# Tuning a minibinder against the recombinase RecT

The target, RecT from an unclassified Pseudoalteromonas: MSHNNYIDLFLNKEFRAQLIATYQTNKIDRSFDVNEINSQLRELFAWITSQVNKQKLYSNRKPSFDSIKPKELARCILEIANMGLSINPYDKEAYLFIHWESHCEQVFPTVKIGIQGMNQFYGACSKIKSTNFSVVHDGDQFEWYGENTPPRFIHSYTTDGNAIVAAFSVITFTDGTFYCSYIGTSEIQSIISDKTHMADDAGISAWVNFTSRCVRNVILRRTFNSLANILGLLPNNRSINDSGVVVKVEQQTPNVPQTTSLTEESVSDEDFAALLANQLEQ

The starting binder, 66 residues long: MSRRERARRLVMFVLAERYGGEPDEYEPLAPDSLEGMARMLEDLIEEADSPEMRELAEAVLKKVRE

Predicted structure:
């Protein structure tokens, strides 16, 4: 019996066919050819294998990817593919990690969408014309007009040292309509206070030295989560939190349609399995 | 609080900043030894997805090695 359940998943012909089909119908119409998909799957397999081996070196008996159910790993990989993002961790678009769930004392794989993945989405999504993510300082001219009309915003470089009072986004769709998002002063200051306090305790300088950039990333992520809902990137029982992590949402939903196989020029299943086996041997 | 325990809390913080969520969610993954923590942090530095993440991991590694 295998000790490395994830290996069985990566050798599964049905899973590979489902992954290819998912990429061909991804939610942002991003183009992937089959050879690119196979290369990404091979790189992900190599990375997961490396993480399993590294975890054994970090600690005895701590869980790793070989401790999780292949079905849960498959779900995470397919979620990334459905968003039209690369599963190759070296592209830094999306990340897999293991999360301990203390209330049920189990490990689960989970997905984090990286800033590069969100930027790739904003650049590749066929419905998006342009994006703007801005930080508002005390002394800037700023008027909020709601979610459908870009705010009035005039930034002065003389205010760059002043307190941050808001953050906002403007997404311009190709049909000329807008989606705008806003984080007000009370919430922004709470976020900064929490992150700065933790940074001081740990001796960490990023939130202290680059607070404006970190706040910009907060609105960028929050806007991505809103657009994921608007554009249907995730099933109804999933959302993306402020940290970019895909989490469960409490609700009852109908089942999801089954996928169909698509065939294109590709590496044969035998050749692909041989490539994966070679990576295991090093 | 012992030096090991303080270092371990910092590693959990690094993991939460890298992968999201709260530091205590990473208790099962954070190594128990300073040697394991240092090795994990070296890999996190090499794999950092931003200068801010690299600076964070480097600062914590320095504290682990003190």
């Amino acid at each position: 019996m295998s000790h490395n359940n994830y290996i069985d998943l990566f050798l599964n012909k049905e899973f590979r066919a489902q992954l290819i089909a998912t990429y061909q119908t991804n939610k942002i119409d991003r183009s992937f050819d089959v050879n690119e998909i196979n290369s990404q799957l091979r790189e992900l397999f190599a990375w997961i294998t490396s993480q399993v081996n590294k975890q054994k070196l970090y600690s005895n008996r701590k869980p790793s990817f070989d401790s999780i159910k292949p079905k849960e790993l498959a779900r995470c990989i397919l979620e990334i593919a459905n968003m039209g993002l690369s599963i190759n961790p070296y592209d830094k678009e999306a990340y897999l990690f293991i999360h301990w769930e203390s209330h049920c004392e189990q490990v689960f794989p989970t997905v984090k969408i990286g800033i590069q993945g969100m930027n790739q989405f904003y650049g590749a999504c066929s419905k998006i014309k342009s994006t703007n993510f801005s930080v508002v300082h005390d002394g800037d001219q700023f008027e909020w007009y709601g979610e459908n009309t870009p705010p009035r915003f005039i930034h002065s470089y003389t205010t760059d040292g002043n307190a941050i009072v808001a953050a906002f986004s403007v997404i311009t769709f190709t049909d000329g309509t807008f989606y705008c998002s806003y984080i007000g002063t009370s919430e922004i200051q709470s976020i900064i206070s929490d992150k700065t306090h933790m940074a001081d305790d740990a001796g960490i300088s990023a939130w202290v030295n680059f607070t404006s950039r970190c706040v910009r990333n907060v609105i960028l992520r929050r806007t991505f989560n809103s657009l994921a809902n608007i554009l249907g990137l995730l099933p109804n029982n999933r959302s993306i939190n402020d940290s970019g992590v895909v989490v469960k949402v409490e609700q009852q939903t109908p089942n999801v349609p089954q996928t169909t196989s698509l065939t294109e020029e590709s590496v044969s299943d035998e050749d692909f399995a041989a490539l994966l086996a070679n990576q295991l041997e090093q | 609080m012992s030096r090991r325990e303080r270092a371990r809390r910092l590693v959990m913080f690094v993991l939460a900043e890298r992968y999201g969520g709260e530091p205590d969610e990473y208790e099962p993954l954070a190594p128990d030894s300073l040697e394991g923590m240092a090795r994990m942090l070296e890999d996190l530095i090499e794999e950092a997805d931003s200068p801010e993440m690299r600076e964070l991991a480097e600062a914590v590694l320095k504290k682990v090695r003190e």

The site offers several kinds of surface. One target helix presents Lys54, Leu57 and Tyr58, followed by a loop carrying Lys62. Strands supply Tyr95, Phe97, Ile98, His99, Trp100 and Lys112, and a largely helical region runs from Lys195 to Arg213.

Every structure and binding outcome here comes from computational prediction, not from experiment. Each trial mutates the template, meaning the best design so far, and is compared with it. Mutated positions always belong to the binder.

## Trial 1

Phe13 in helix 1 rests on the target's Met198 and Ala202. In helix 2, Glu25 touches the target's His99, while Pro28 meets its Trp100 and makes a backbone hydrogen bond to its Lys62. After Phe13 to Val, Glu25 to Arg and Pro28 to Tyr, does the binder attach better?

Prediction: No, it attaches less well, and no reliable pose emerges. A smaller nonpolar side chain at 13 or the reversed charge at 25 could be responsible, but the three mutations cannot be separated.

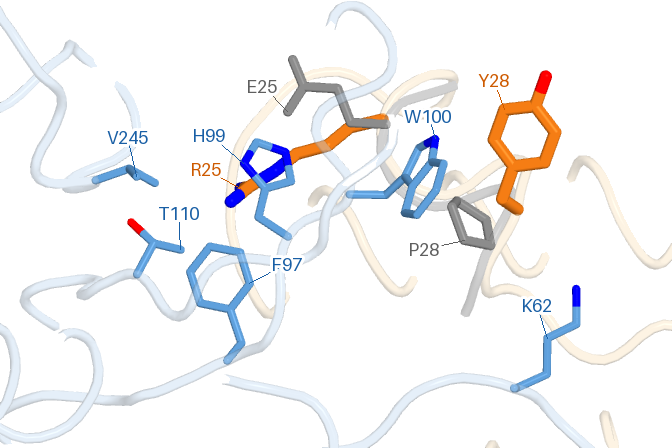
Pro28 to Tyr and Glu25 to Arg, overlaid on the template's pose near the target's Lys62, His99 and Trp100, with old side chains gray, new ones orange and target residues blue. Throughout, dashed lines are the polar contacts of just the one model drawn; the description keeps to bonds found in a majority of the models.

## Trial 2

Asp43 in helix 3 lies against the target's Lys54 and Tyr58, hydrogen bonding to the tyrosine. Glu58 in helix 4 has no lasting contact. Should Asp43 to Asn with Glu58 to Phe count as a downgrade?

Prediction: Yes, a downgrade, with the binder's placement uncertain. Asparagine keeps the size of aspartate but lacks its charge, which may matter beside a lysine.

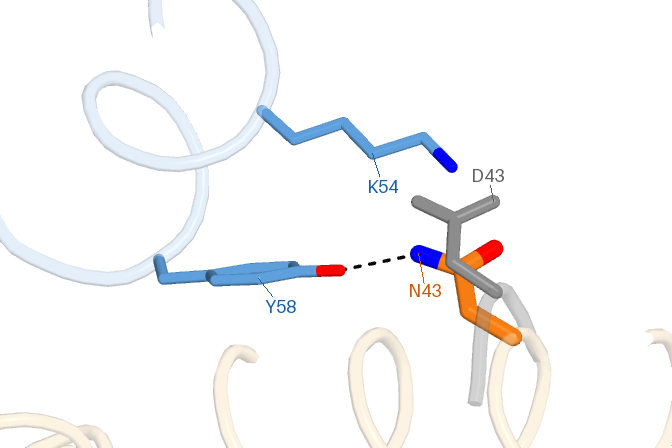
Asp43 to Asn beside the target's Lys54 and Tyr58.

## Trial 3

Glu25 touches the target's His99, loop residue Asp32 forms a salt bridge with its Lys62, and Glu55 in helix 4 grazes its Ser205 and Phe210. Do Glu25 to Ser, Asp32 to Glu and Glu55 to Asn compromise binding?

Prediction: Yes, binding is compromised, and no dependable pose remains to explain it. Two acids disappear and a third lengthens; any of these could matter.

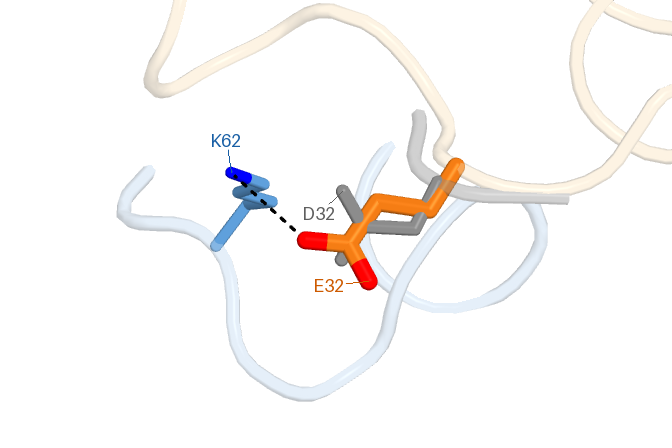
Asp32 to Glu beside the target's Lys62.

## Trial 4

Take Glu25, on the target's His99, and the lightly engaged Glu55 again. Is the interaction likely to be reinforced by Glu25 to Tyr and Glu55 to Leu?

Prediction: No, it is likely undermined, and the docking is unresolved. Offering more nonpolar surface apparently does not make up for removing these two acids.

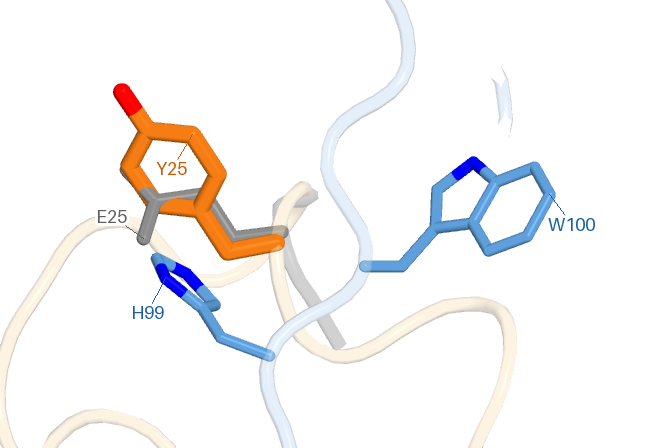
Glu25 to Tyr, overlaid on the template's pose near the target's His99 and Trp100.

## Trial 5

Leu10 in helix 1 sits on the target's Ala202, and loop residue Ala48 makes a backbone hydrogen bond to its Lys92. For tighter binding, is a variant with Leu10 to Ile and Ala48 to Gln worth synthesizing?

Prediction: No, it probably binds worse, and it finds no trustworthy pose. Isoleucine branches close to the backbone and suits helices less well than leucine, but the contacts leave the cause open.

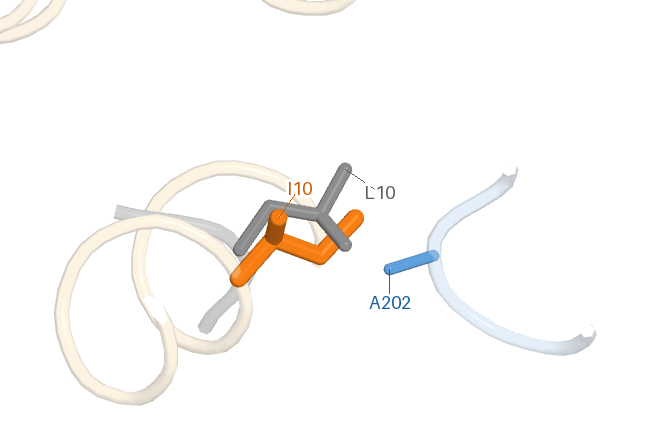
Leu10 to Ile, overlaid on the template's pose beside the target's Ala202.

## Trial 6

Loop residue Gly20 brushes the target's Lys112, Ser243 and Val245, while Asp43 engages its Lys54 and Tyr58. Do Gly20 to Leu and Asp43 to Tyr improve affinity?

Prediction: No, affinity drops, with no clear binding arrangement. The loop may need glycine's flexibility, and tyrosine puts neutral bulk where an acid faced a lysine.

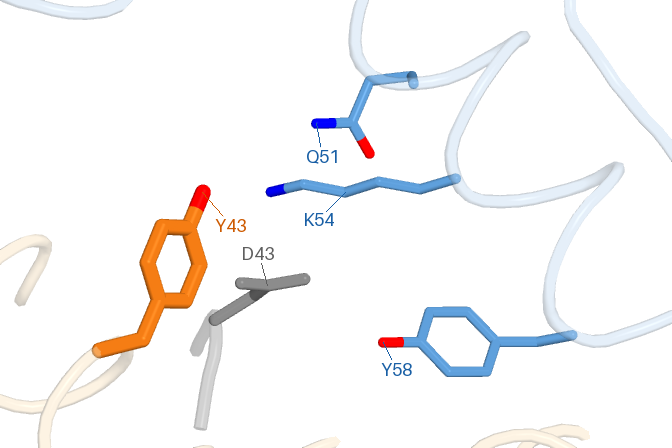
Asp43 to Tyr near the target's Gln51, Lys54 and Tyr58.

## Trial 7

Arg18 in helix 1 leans on the target's Tyr95 and bonds through its backbone to Lys112. Loop residue Pro31 touches the target's Tyr58, and Glu52 in helix 4 meets its Ala206 and pairs with its Arg213. Would Arg18 to Asp, Pro31 to Gln and Glu52 to Val make the binder attach better?

Prediction: No, it attaches less well, in no settled position. Aspartate lacks arginine's reach, glutamine loosens the loop and valine cannot form a salt bridge, so there are several suspects.

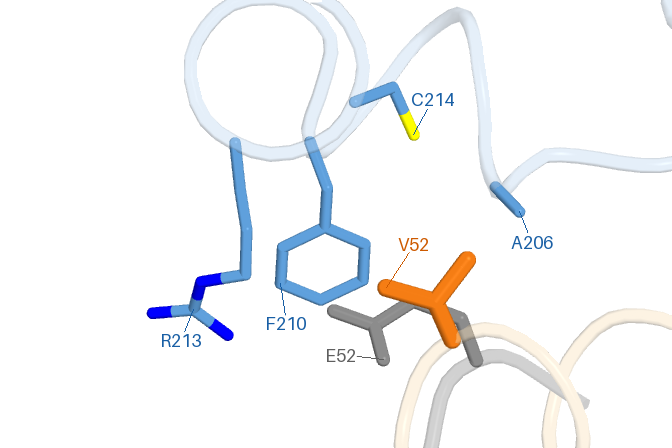
Glu52 to Val near the target's Ala206, Phe210 and Arg213.

## Trial 8

Arg18 lies on the target's Tyr95, and Gly20 just reaches its Lys112. Is the variant with Arg18 to Trp and Gly20 to Phe a downgrade from the template?

Prediction: Yes, a downgrade, without a credible pose. Two large rings may crowd this corner or distort the turn after helix 1.

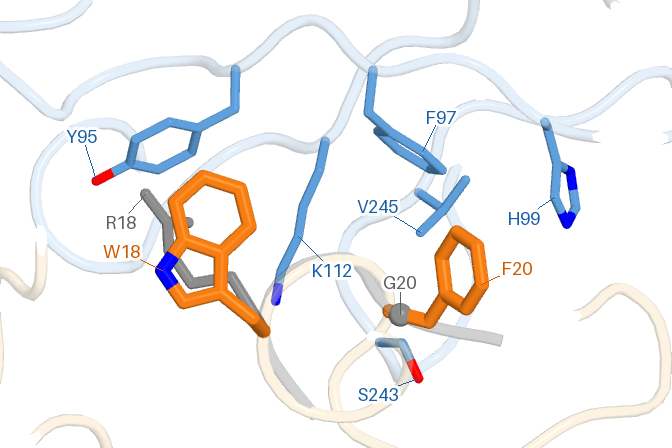
Gly20 to Phe and Arg18 to Trp, overlaid on the template's pose near the target's Tyr95, Phe97 and Lys112.

## Trial 9

Pro28 contacts the target's Lys62 and Trp100, its neighbour Leu29 rests on the target's Pro63 and Ile98, and loop residue Ser33 skims the target's Tyr58. Do Pro28 to Trp, Leu29 to Glu and Ser33 to Thr compromise binding?

Prediction: They don't; they strengthen it greatly, and this variant becomes the template.

Trp28 keeps the backbone bond to the target's Lys62, spreads across its Lys62, Pro63, Ile98, Trp100 and Val107, and hydrogen bonds to the Pro63 backbone. Glu29 lies on the target's Phe97 and bonds to its Ile98 backbone, while Thr33 stays marginal. Elsewhere, Arg18 gains a hydrogen bond to the target's Tyr95, and Phe13 leaves its Ala202. The gain plausibly comes from 28 and 29 together anchoring helix 2, though neither is tested alone.

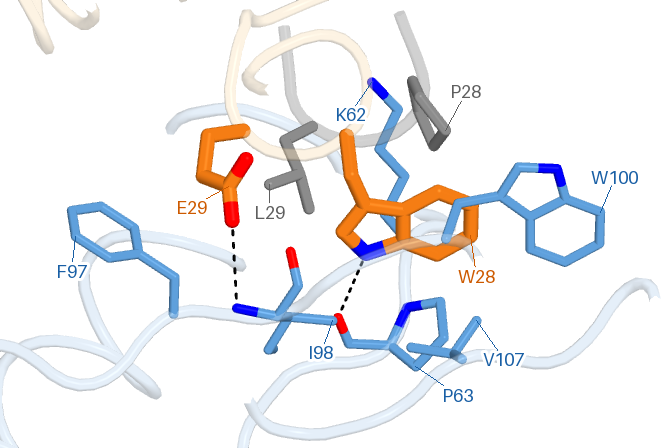
Pro28 to Trp and Leu29 to Glu among the target's Lys62, Pro63, Phe97, Ile98, Trp100 and Val107.

## Trial 10

Along helix 3, Met40 rests on the target's Tyr58 and Asp43 hydrogen bonds to it, while both Asp43 and Glu47 form salt bridges with the target's Lys54. Are Met40 to Leu, Asp43 to Leu and Glu47 to Trp likely to reinforce the interaction?

Prediction: No, it is likely undermined severely, and the pose becomes unreliable. The target's Lys54 loses both acidic partners, which suggests that nonpolar bulk is a poor substitute for charge pairing here.

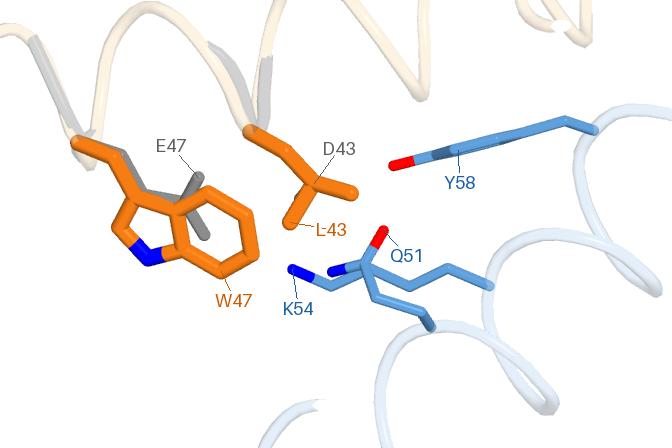
Asp43 to Leu and Glu47 to Trp, overlaid on the template's pose near the target's Gln51, Lys54 and Tyr58.

## Trial 11

Loop residue Glu22 has no persistent contact, and Trp28 covers the patch around the target's Pro63 and Trp100. Is Glu22 to Asp with Trp28 to Tyr worth synthesizing for tighter binding?

Prediction: Yes, likely worth it, and both mutations enter the template.

Tyr28 retains tryptophan's partners and hydrogen bonds, and Asp22 just grazes the target's Ser243, so the contacts hardly explain the gain. The same tyrosine appears in the poorer variant of trial 1, a reminder that a combined result cannot judge a single residue.

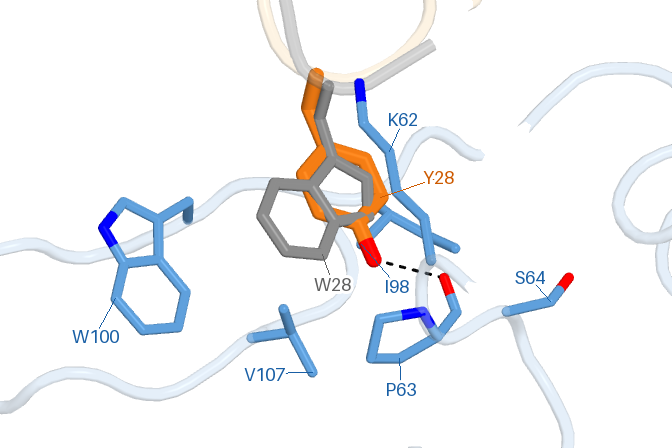
Trp28 to Tyr among the target's Lys62, Pro63, Ile98, Trp100 and Val107.

## Trial 12

Glu17 in helix 1 pairs with the target's Lys195 and touches its Trp207. Arg39 in helix 3 lies across the target's Leu57 and Tyr58, and Asp43 links to its Lys54 and Tyr58. Do Glu17 to Met, Arg39 to Lys and Asp43 to Asn improve affinity?

Prediction: No, affinity drops.

Met17 keeps both neighbours but loses the salt bridge, Lys39 packs as arginine did, and Asn43 makes only glancing contact. Glu47 also loses its bridge to the target's Lys54, and Leu56 leaves its Trp207. New hydrogen bonds from Glu27 and Asp32 apparently cannot offset the lost charge pairs.

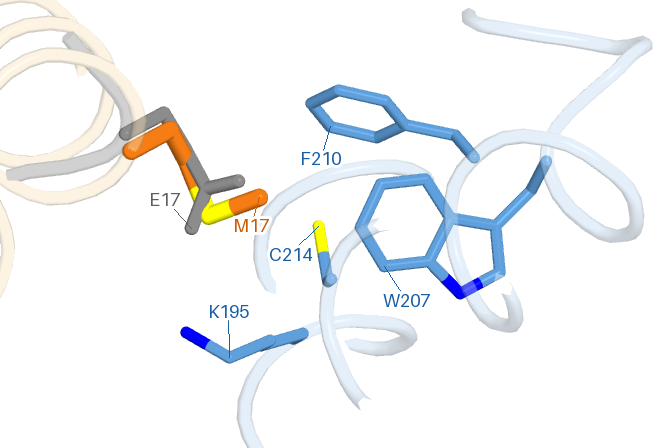
Glu17 to Met near the target's Lys195 and Trp207.

## Trial 13

Tyr28 covers the target's Lys62, Pro63, Ile98, Trp100 and Val107. The binder's own Lys62, in helix 4, makes no regular contact. After Tyr28 to Glu and Lys62 to Gln, does the binder attach better?

Prediction: Yes, it attaches better, and both mutations are carried forward.

Glu28 gives up the ring's broad packing but keeps the backbone bond to the target's Lys62. It now touches and hydrogen bonds to the target's His99 and bonds to its Trp100 backbone. Glu25 gains contact with the target's Ser243 and Tyr26 with its Lys112, while Pro31 leaves its Tyr58. Position 28 therefore seems to need well-placed hydrogen bonds more than a ring. Gln62 stays out of contact, though removing a positive charge might help against a lysine-rich site.

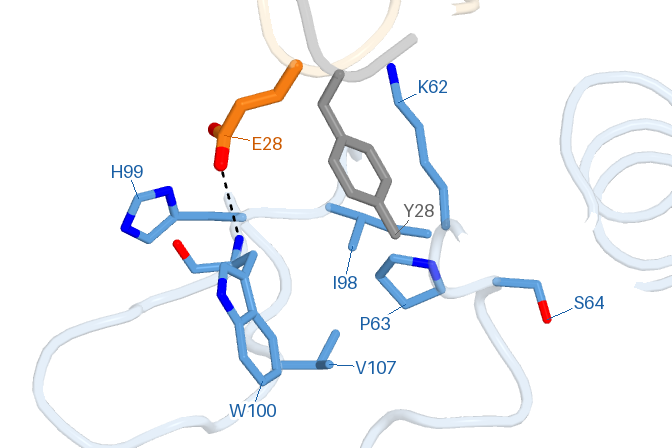
Tyr28 to Glu near the target's Lys62, His99 and Trp100.

## Trial 14

In helix 4, Glu52 rests on the target's Phe210, Leu56 on its Trp207 and Lys63 on its Ala202. Do Glu52 to Asp, Leu56 to Gln and Lys63 to Val amount to a downgrade?

Prediction: Yes, a large downgrade.

Asp52 forms a salt bridge with the target's Arg213, and Arg6 gains one with its Asp201. However, Gln56 only skims target residues 204 to 206, and Val63 falls out of contact. Glu17 and Glu28 lose packing, and Arg18 loses its hydrogen bond. The likely lesson is that new salt bridges do not replace helix 4's fit against nonpolar surface.

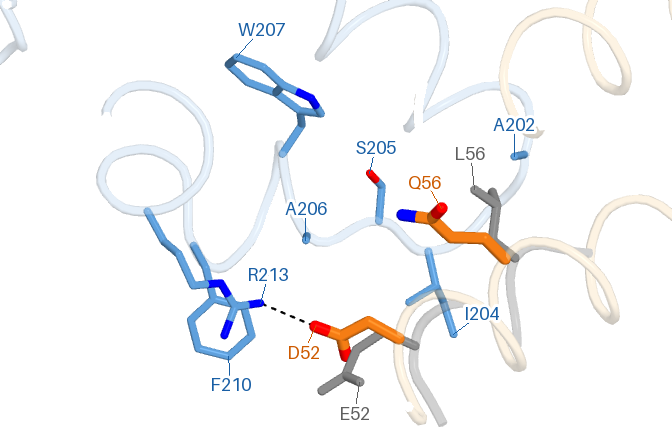
Leu56 to Gln and Glu52 to Asp near the target's Ile204, Trp207, Phe210 and Arg213.

## Trial 15

Glu25 now forms a salt bridge with the target's Lys112 and touches its Ser243. Glu29 lies on the target's Phe97 and bonds to its Ile98 backbone. Do Glu25 to Ser and Glu29 to Thr compromise binding?

Prediction: Yes, binding is badly compromised.

Ser25 keeps only a hydrogen bond to the target's Lys112, and Thr29 scarcely reaches its Lys62, Phe97 and Ile98, although Glu28 gains packing on its Trp100. Both positions probably benefit from glutamate's length and acidic tip.

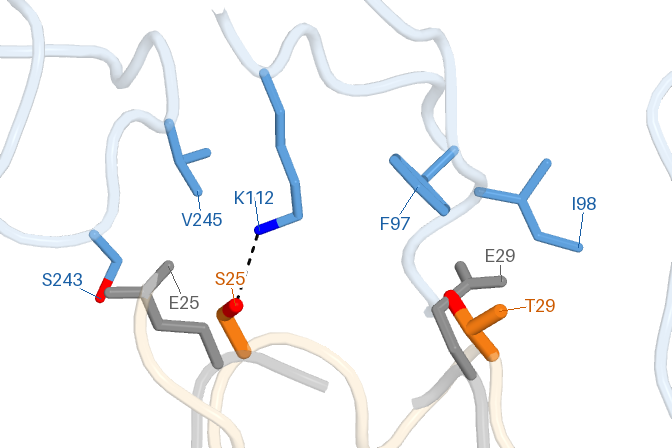
Glu25 to Ser and Glu29 to Thr near the target's Phe97, Ile98 and Lys112.

## What this target wants

The best design comes from trial 13 and is predicted to bind far better than the start, with a confidently modelled interface. It carries Glu22 to Asp, Pro28 to Glu, Leu29 to Glu, Ser33 to Thr and Lys62 to Gln.

Its sequence: MSRRERARRLVMFVLAERYGGDPDEYEEEAPDTLEGMARMLEDLIEEADSPEMRELAEAVLQKVRE

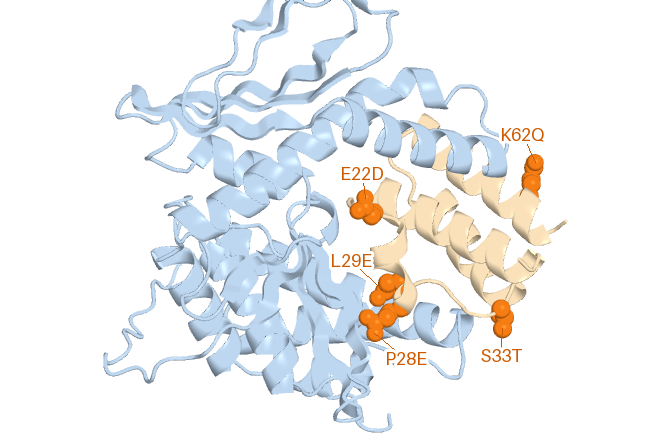
The final complex, with the target pale blue, the binder pale orange and side chains that differ from the start as orange spheres.

The predictions favor acids facing the target's lysines: Glu17 at Lys195, Glu25 at Lys112, Asp32 at Lys62, and Asp43 and Glu47 at Lys54. They also favor side chains at 28 and 29 that hydrogen bond to exposed target backbone. Glutamate serves at both in the best design, although tryptophan and tyrosine also fit at 28.

Around these polar anchors, the modelled interface relies on packing. Leu10 and Phe13 meet the target's Met198 to Ala202 stretch, Tyr19 and Tyr26 its Phe97, Arg39 and Met40 its Tyr58, and Leu56 its Trp207.

The predictions discourage replacing the acids at 25 and 43, shortening 29, putting bulk at Gly20, and trading helix 4's packing for polar contacts. Since every trial combines mutations, these preferences are firmer for groups of positions than for any single residue.